# Nanobody edits against a bacterial DUF4926 protein

The target is a bacterial DUF4926 domain-containing protein, and the sequence here may be just one domain of it. The site spans several strands and their neighbouring loops, mixing hydrophobic side chains with acidic ones.

Target sequence: MLELYQRVSLNRDFPEHNLKKGDIATLVDLVPHPTDGEDGYVLEVFNAIGESINVIIVPLSTVKPLKPDEILSVRSLIEVKS

Starting nanobody (VHH): EVQLVESGGGLVKPGGSLRLSCAASGFTVSDAAMAWFRQAPGKEREFVSAILTRGRTFYADSVKGRFTISRDNAKNSLYLQMNSLRAEDTAVYYCAAVGIADGLRWKDYWGQGTLVTVSS

Predicted structure:
Amino acid sequence: MLELYQRVSLNRDFPEHNLKKGDIATLVDLVPHPTDGEDGYVLEVFNAIGESINVIIVPLSTVKPLKPDEILSVRSLIEVKS
Amino acid sequence: EVQLVESGGGLVKPGGSLRLSCAASGFTVSDAAMAWFRQAPGKEREFVSAILTRGRTFYADSVKGRFTISRDNAKNSLYLQMNSLRAEDTAVYYCAAVGIADGLRWKDYWGQGTLVTVSS
């Protein structure tokens, strides 16, 4: 079970948010789906120097906790082509 | 139909105050995470503040202590009280609903923006 304010990683791409599988965010809230859909995690996304760059909501199943046998790496944040 | 309409922008002197409003329709503002973003000319859009469904608030470091986000569920509206304004606060400010349930999916909605200019 994920706890609020822990860091999590995305387990798939979110092109609409310009985010990719493996990107890191902080879990800041849980929002129940008002009908039959999957509940949402609200995530705060930071860049590599710690600046907040987005707040998003994603389905619960699309995030996972960070594990002690994982090491973080860096990717460039790429703008969506117009 | 979900709509967000910002208002309250304008010209203000440094050190002044301004209150932005965002009227929401097509959903209940307390059922979504609501946020303010801003974009200065020639810069990337940046996060300003958010208020979550349970009322917890977040602020970018650059505005913490000077800006206050709030909502009024009776008016279905989101607010940003901006105090101690500085020239670097000049930007178009956007209201956003961060994930509205639309059928079985979550979608983001944005307003058209309201311009805040902080200048002598």

All structures and binding outcomes here are computational predictions, with no assay behind them. Numbering is sequential along each chain and follows no antibody scheme. Every edit is on the binder, and "the baseline" means the best design so far.

## 1. R54L/R56Y

R54L/R56Y leaves the nanobody a weaker predicted binder. Two CDR2 arginines become neutral, which may reduce attraction to this acidic target. Neither the start nor the variant docks reliably, so no particular contact can be blamed.

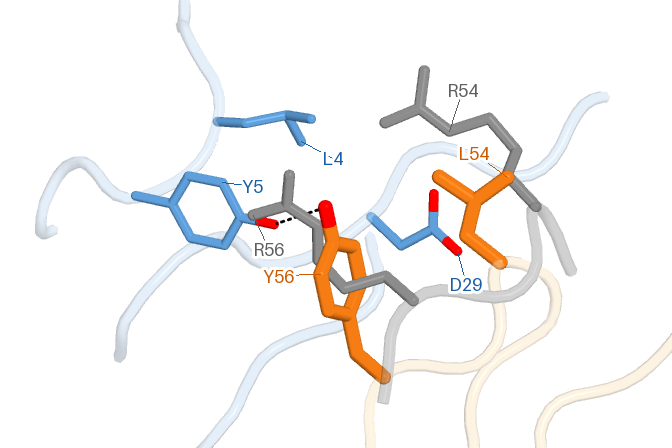
R54L/R56Y near target L4, Y5 and D29, with old side chains gray, new ones orange and target residues blue. Dashes in these pictures mark polar contacts in a single prediction; some don't hold up in repeat predictions, and the text doesn't count them.

## 2. L104G

The L104G variant is predicted to bind worse than the baseline. Glycine removes a hydrophobic side chain from CDR3 and loosens its backbone. Either could hurt, but the binding geometry is too uncertain to tell.

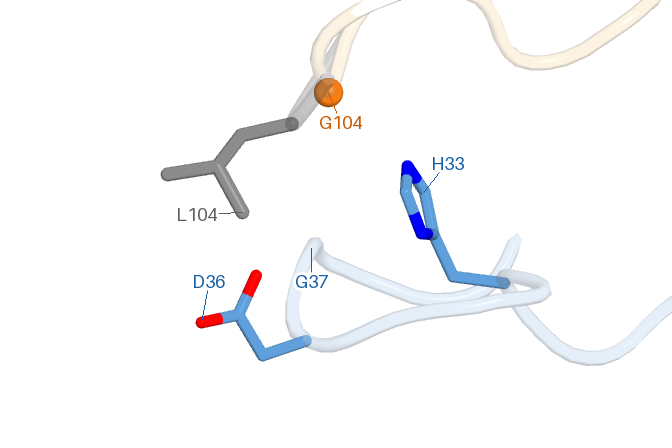
L104G beside target H33, D36 and G37.

## 3. L52F/W106M

With L52F/W106M, the binder is expected to bind less readily. CDR2 gains an aromatic ring while CDR3 trades one for a flexible chain. There are no trustworthy contacts, and the two effects cannot be separated.

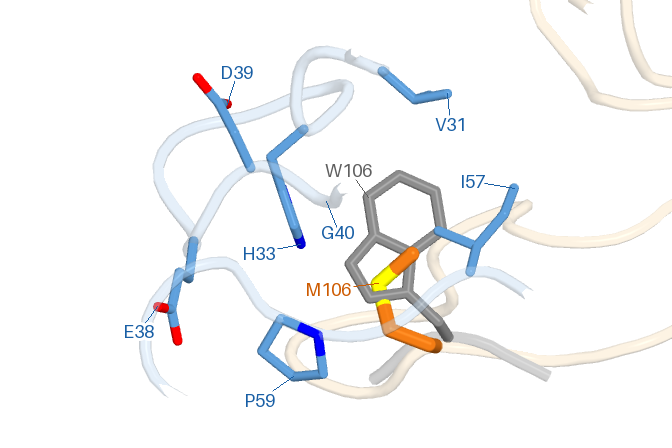
W106M among target V31, H33, E38, D39, G40, I57 and P59.

## 4. W106F

Relative to the baseline, W106F seems to disfavor complex formation in the model. Phenylalanine keeps this CDR3 position aromatic, so tryptophan's larger ring system or its NH may matter, though neither design has a settled interface to confirm it.

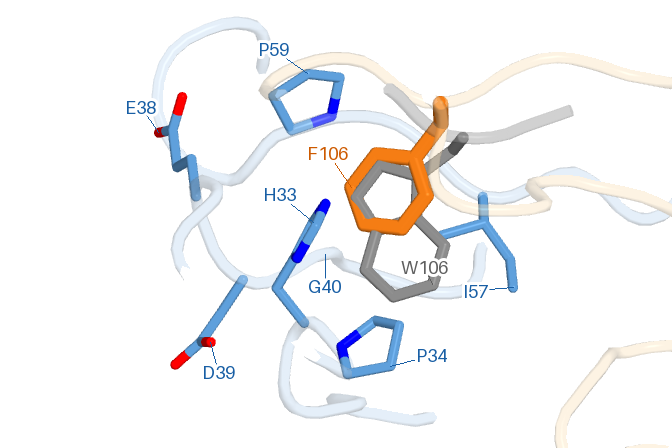
W106F with nearby target residues, including H33, E38 and I57.

## 5. R54M/G103K

R54M/G103K takes predicted binding down from the baseline. A positive charge leaves CDR2 and another replaces a flexible CDR3 glycine. Net charge is unchanged, so charge placement or loop shape may be responsible; the docking is too doubtful to decide.

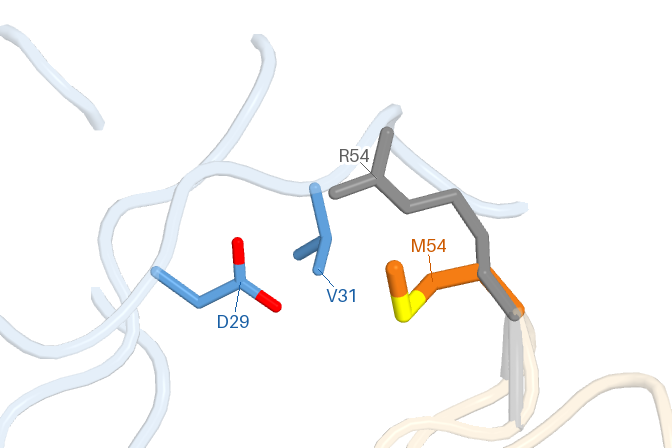
R54M near target D29 and V31, with the old binder overlaid on the new pose.

## 6. W106L

W106L makes for a weaker binder in the prediction. Leucine is hydrophobic but lacks a broad, flat ring. With no dependable contacts, the tentative reading is that hydrophobicity alone is insufficient at this CDR3 position.

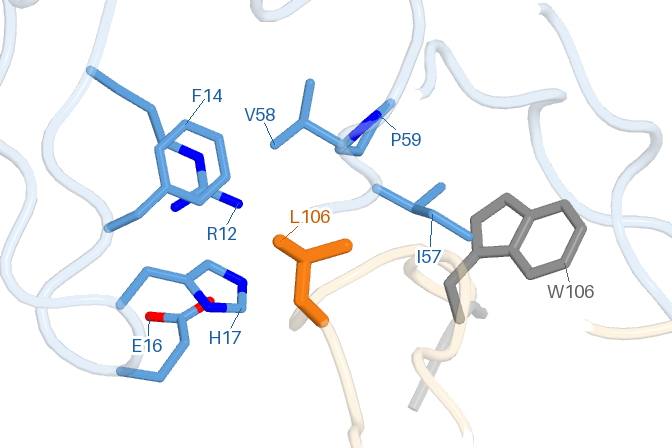
W106L near target residues including F14, H17 and I57, with the old binder overlaid on the new pose.

## 7. L52H

The L52H variant is modelled as a worse binder than the baseline. A polar ring replaces an aliphatic side chain in CDR2, possibly costing hydrophobic packing, although the binder's placement remains unresolved.

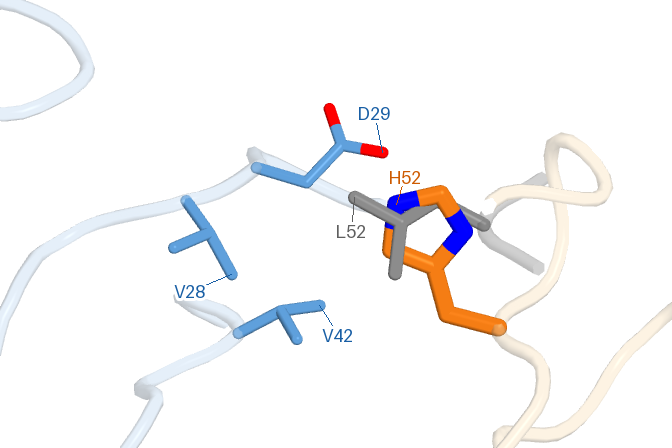
L52H beside target V28, D29 and V42.

## 8. L52R

Carrying L52R, the nanobody is predicted to bind less readily. No reliable contacts explain this, but adding positive charge to CDR2 evidently does not guarantee a gain against an acidic target. Leucine's compact, nonpolar shape may suit this position better.

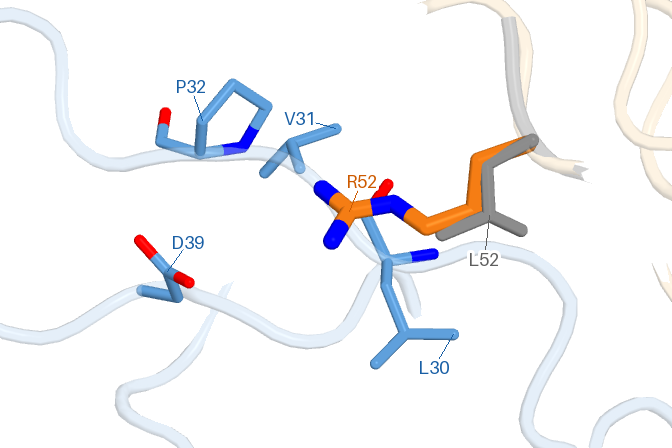
L52R near target L30, V31, P32 and D39, with the old binder overlaid on the new pose.

## 9. F58W

Against the baseline, F58W appears to disfavor the computed complex. The larger ring may be harder to accommodate at this CDR2 position, but the structures are too uncertain to establish a clash.

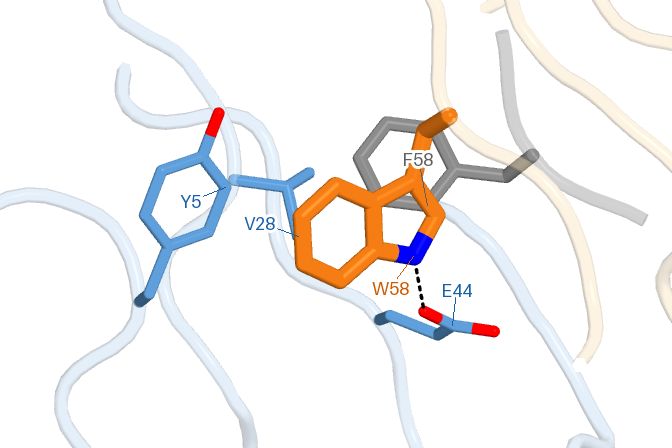
F58W beside target Y5, V28 and E44.

## 10. A101L

A101L on the binder: predicted binding is down. Leucine adds bulk to a small CDR3 position, which could crowd the loop or its partner. Neither design settles into a clear binding mode.

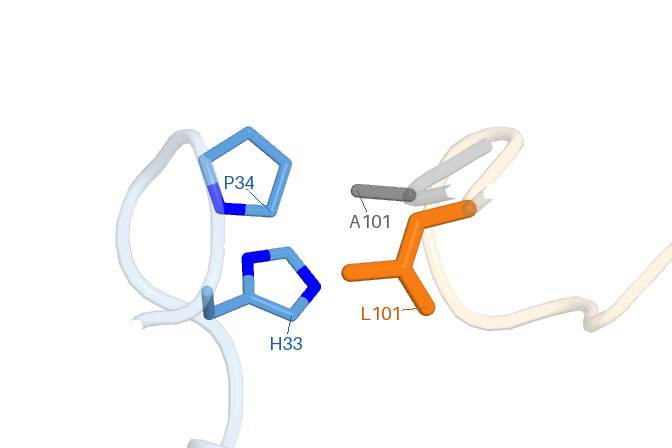
A101L next to target H33 and P34.

## 11. W106Y

W106Y leaves the binder weaker by prediction. Tyrosine offers CDR3 both a ring and a hydrogen-bond donor, yet falls short as phenylalanine and leucine do. This suggests tryptophan's particular size and shape matter, without firm contacts to show how.

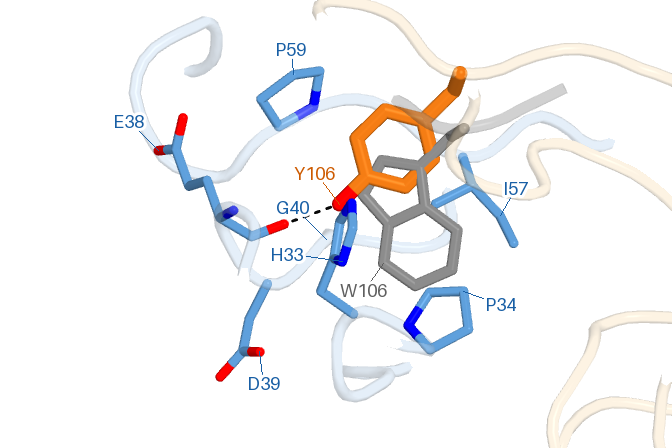
W106Y with nearby target residues, including H33, E38 and I57.

## 12. V98S

The V98S variant is expected to bind worse than the baseline. Serine is smaller, more polar and less inclined to an extended backbone than valine. Packing or the shape of the CDR3 base could suffer, and the ambiguous docking leaves both possible.

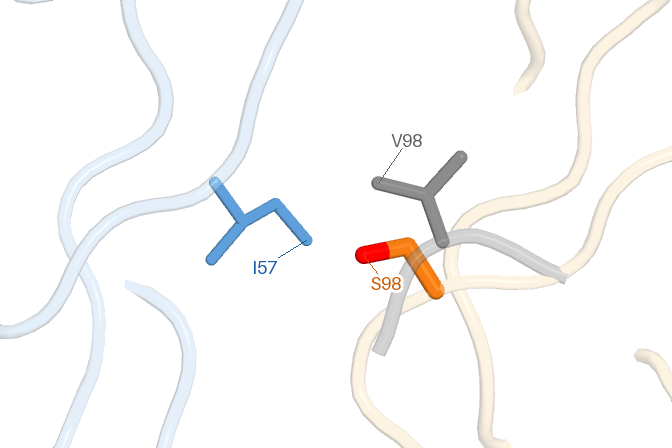
V98S near target I57, with the old binder overlaid on the new pose.

## 13. A101N

With A101N, the binder engages the target less readily in the model. Contacts are again unresolved. Both a polar and a hydrophobic replacement lose to alanine, suggesting that small size counts at this CDR3 position. The starting design is still the baseline.

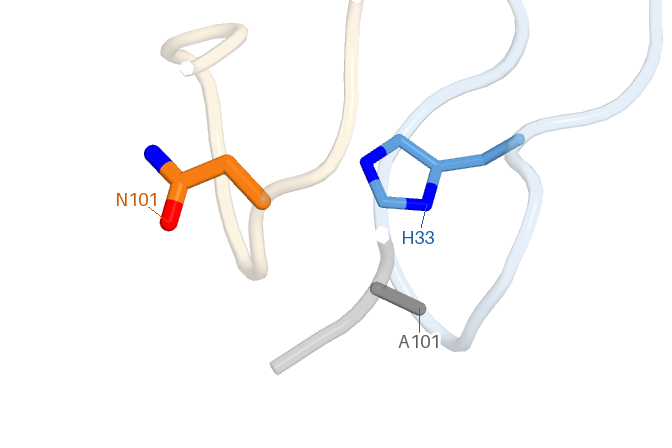
A101N near target H33, with the old binder overlaid on the new pose.

## 14. Y59G

Relative to the baseline, Y59G is predicted to favor complex formation by a large margin, and it is carried forward. The binder now adopts a well-defined pose, yet its G59, in CDR2, makes no consistent contact with the target.

The benefit is therefore probably indirect. Removing tyrosine may clear an obstruction, or glycine may let the backbone present its neighbours better.

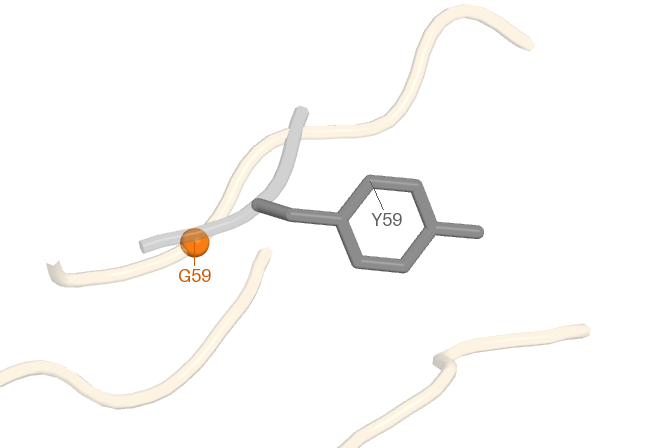
Y59G, with no target residue close enough to be drawn.

## 15. V98L/W106I

V98L/W106I sends predicted binding far below the baseline, so both edits are dropped. In the baseline's CDR3, V98 rests against the hydrophobic target strand V55, I56 and I57. Binder W106 nestles among target V31, P32, H33, D39, G40, I57 and P59, and hydrogen bonds to the backbone of target E38.

The variant no longer docks convincingly. Isoleucine has neither tryptophan's broad surface nor its side-chain donor, and leucine may fit the strand less well than valine. The loss cannot be assigned to one edit, though it agrees with the earlier W106 replacements.

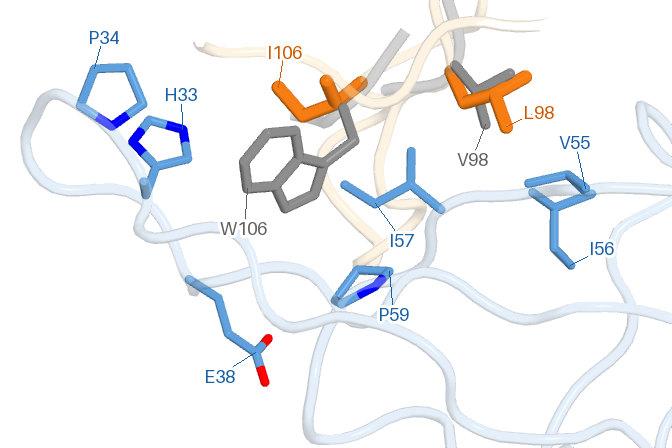
V98L/W106I near target residues including H33, E38, V55 and I57, with the variant overlaid on the earlier design's pose.

## 16. R105E

R105E leaves the nanobody a stronger predicted binder and joins Y59G in the baseline. Arginine and glutamate alike only graze target H33 from this CDR3 position. Next door, however, binder L104 gains a backbone hydrogen bond to H33.

A small loop adjustment may explain why a negative charge helps against an acidic target. The gain comes despite binder framework D61 now lying close to the similarly charged target E51.

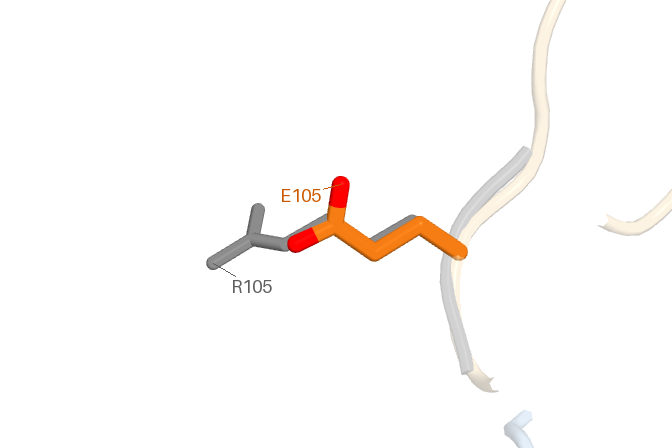
R105E, with no target residue near enough to be shown.

## 17. T53R/R56L

The T53R/R56L variant is predicted to bind better than the baseline, and both CDR2 edits are kept. Binder T53 hydrogen bonds to target D29 through both backbone and side chain. R53 instead forms a salt bridge with D29, hydrogen bonds to the backbone of target L30 and lies against target V31.

Binder L56 keeps the packing that R56 has with target Y5 but gives up its salt bridge to target E44. Meanwhile, binder R54 gains hydrogen bonds to target Y5 and the V28 backbone. These gains plausibly outweigh the lost bridge, though neither edit is tested alone.

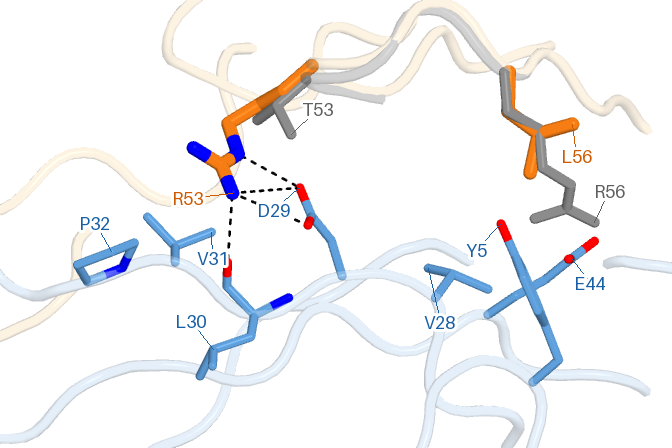
T53R/R56L among target Y5, V28, D29, L30, V31, P32 and E44.

## The resulting design

The best design overall carries T53R/R56L/Y59G/R105E. It is predicted to bind far better than the start, with a confidently modelled interface.

Final sequence: EVQLVESGGGLVKPGGSLRLSCAASGFTVSDAAMAWFRQAPGKEREFVSAILRRGLTFGADSVKGRFTISRDNAKNSLYLQMNSLRAEDTAVYYCAAVGIADGLEWKDYWGQGTLVTVSS

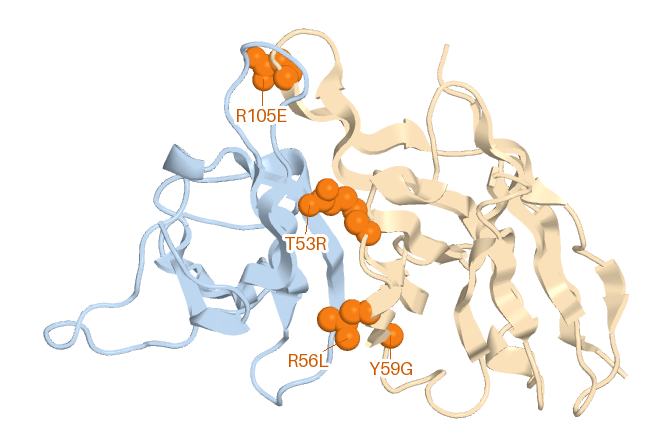
The whole final complex, with the target pale blue, the binder pale orange and side chains that differ from the start as orange spheres.

## What this target wants from a binder

In CDR3, the predictions favor tryptophan at 106, where it packs broadly and hydrogen bonds to the target E38 backbone. They also favor valine at 98 against target V55 to I57, a small alanine at 101 beside target H33 and P34, and leucine at 104 against target D36 and G37. The backbones of binder G103 and L104 both hydrogen bond to target H33.

In CDR2, the favored arrangement puts arginines at 53 and 54 around target D29, flanked by hydrophobic contacts: binder L52 on target V28, L56 on target Y5, and F58 on target E44 and V55. Binder A50 also meets target V55, and framework F47 covers target S52 to N54. Glycine at 59 and glutamate at 105 are preferred to the starting residues despite little or no direct contact.

The predictions argue against tyrosine at binder position 59, shrinking W106 or L104, enlarging A101 or F58, and making L52 or V98 polar. Positive charge seems most useful where it has a specific partner, such as target D29.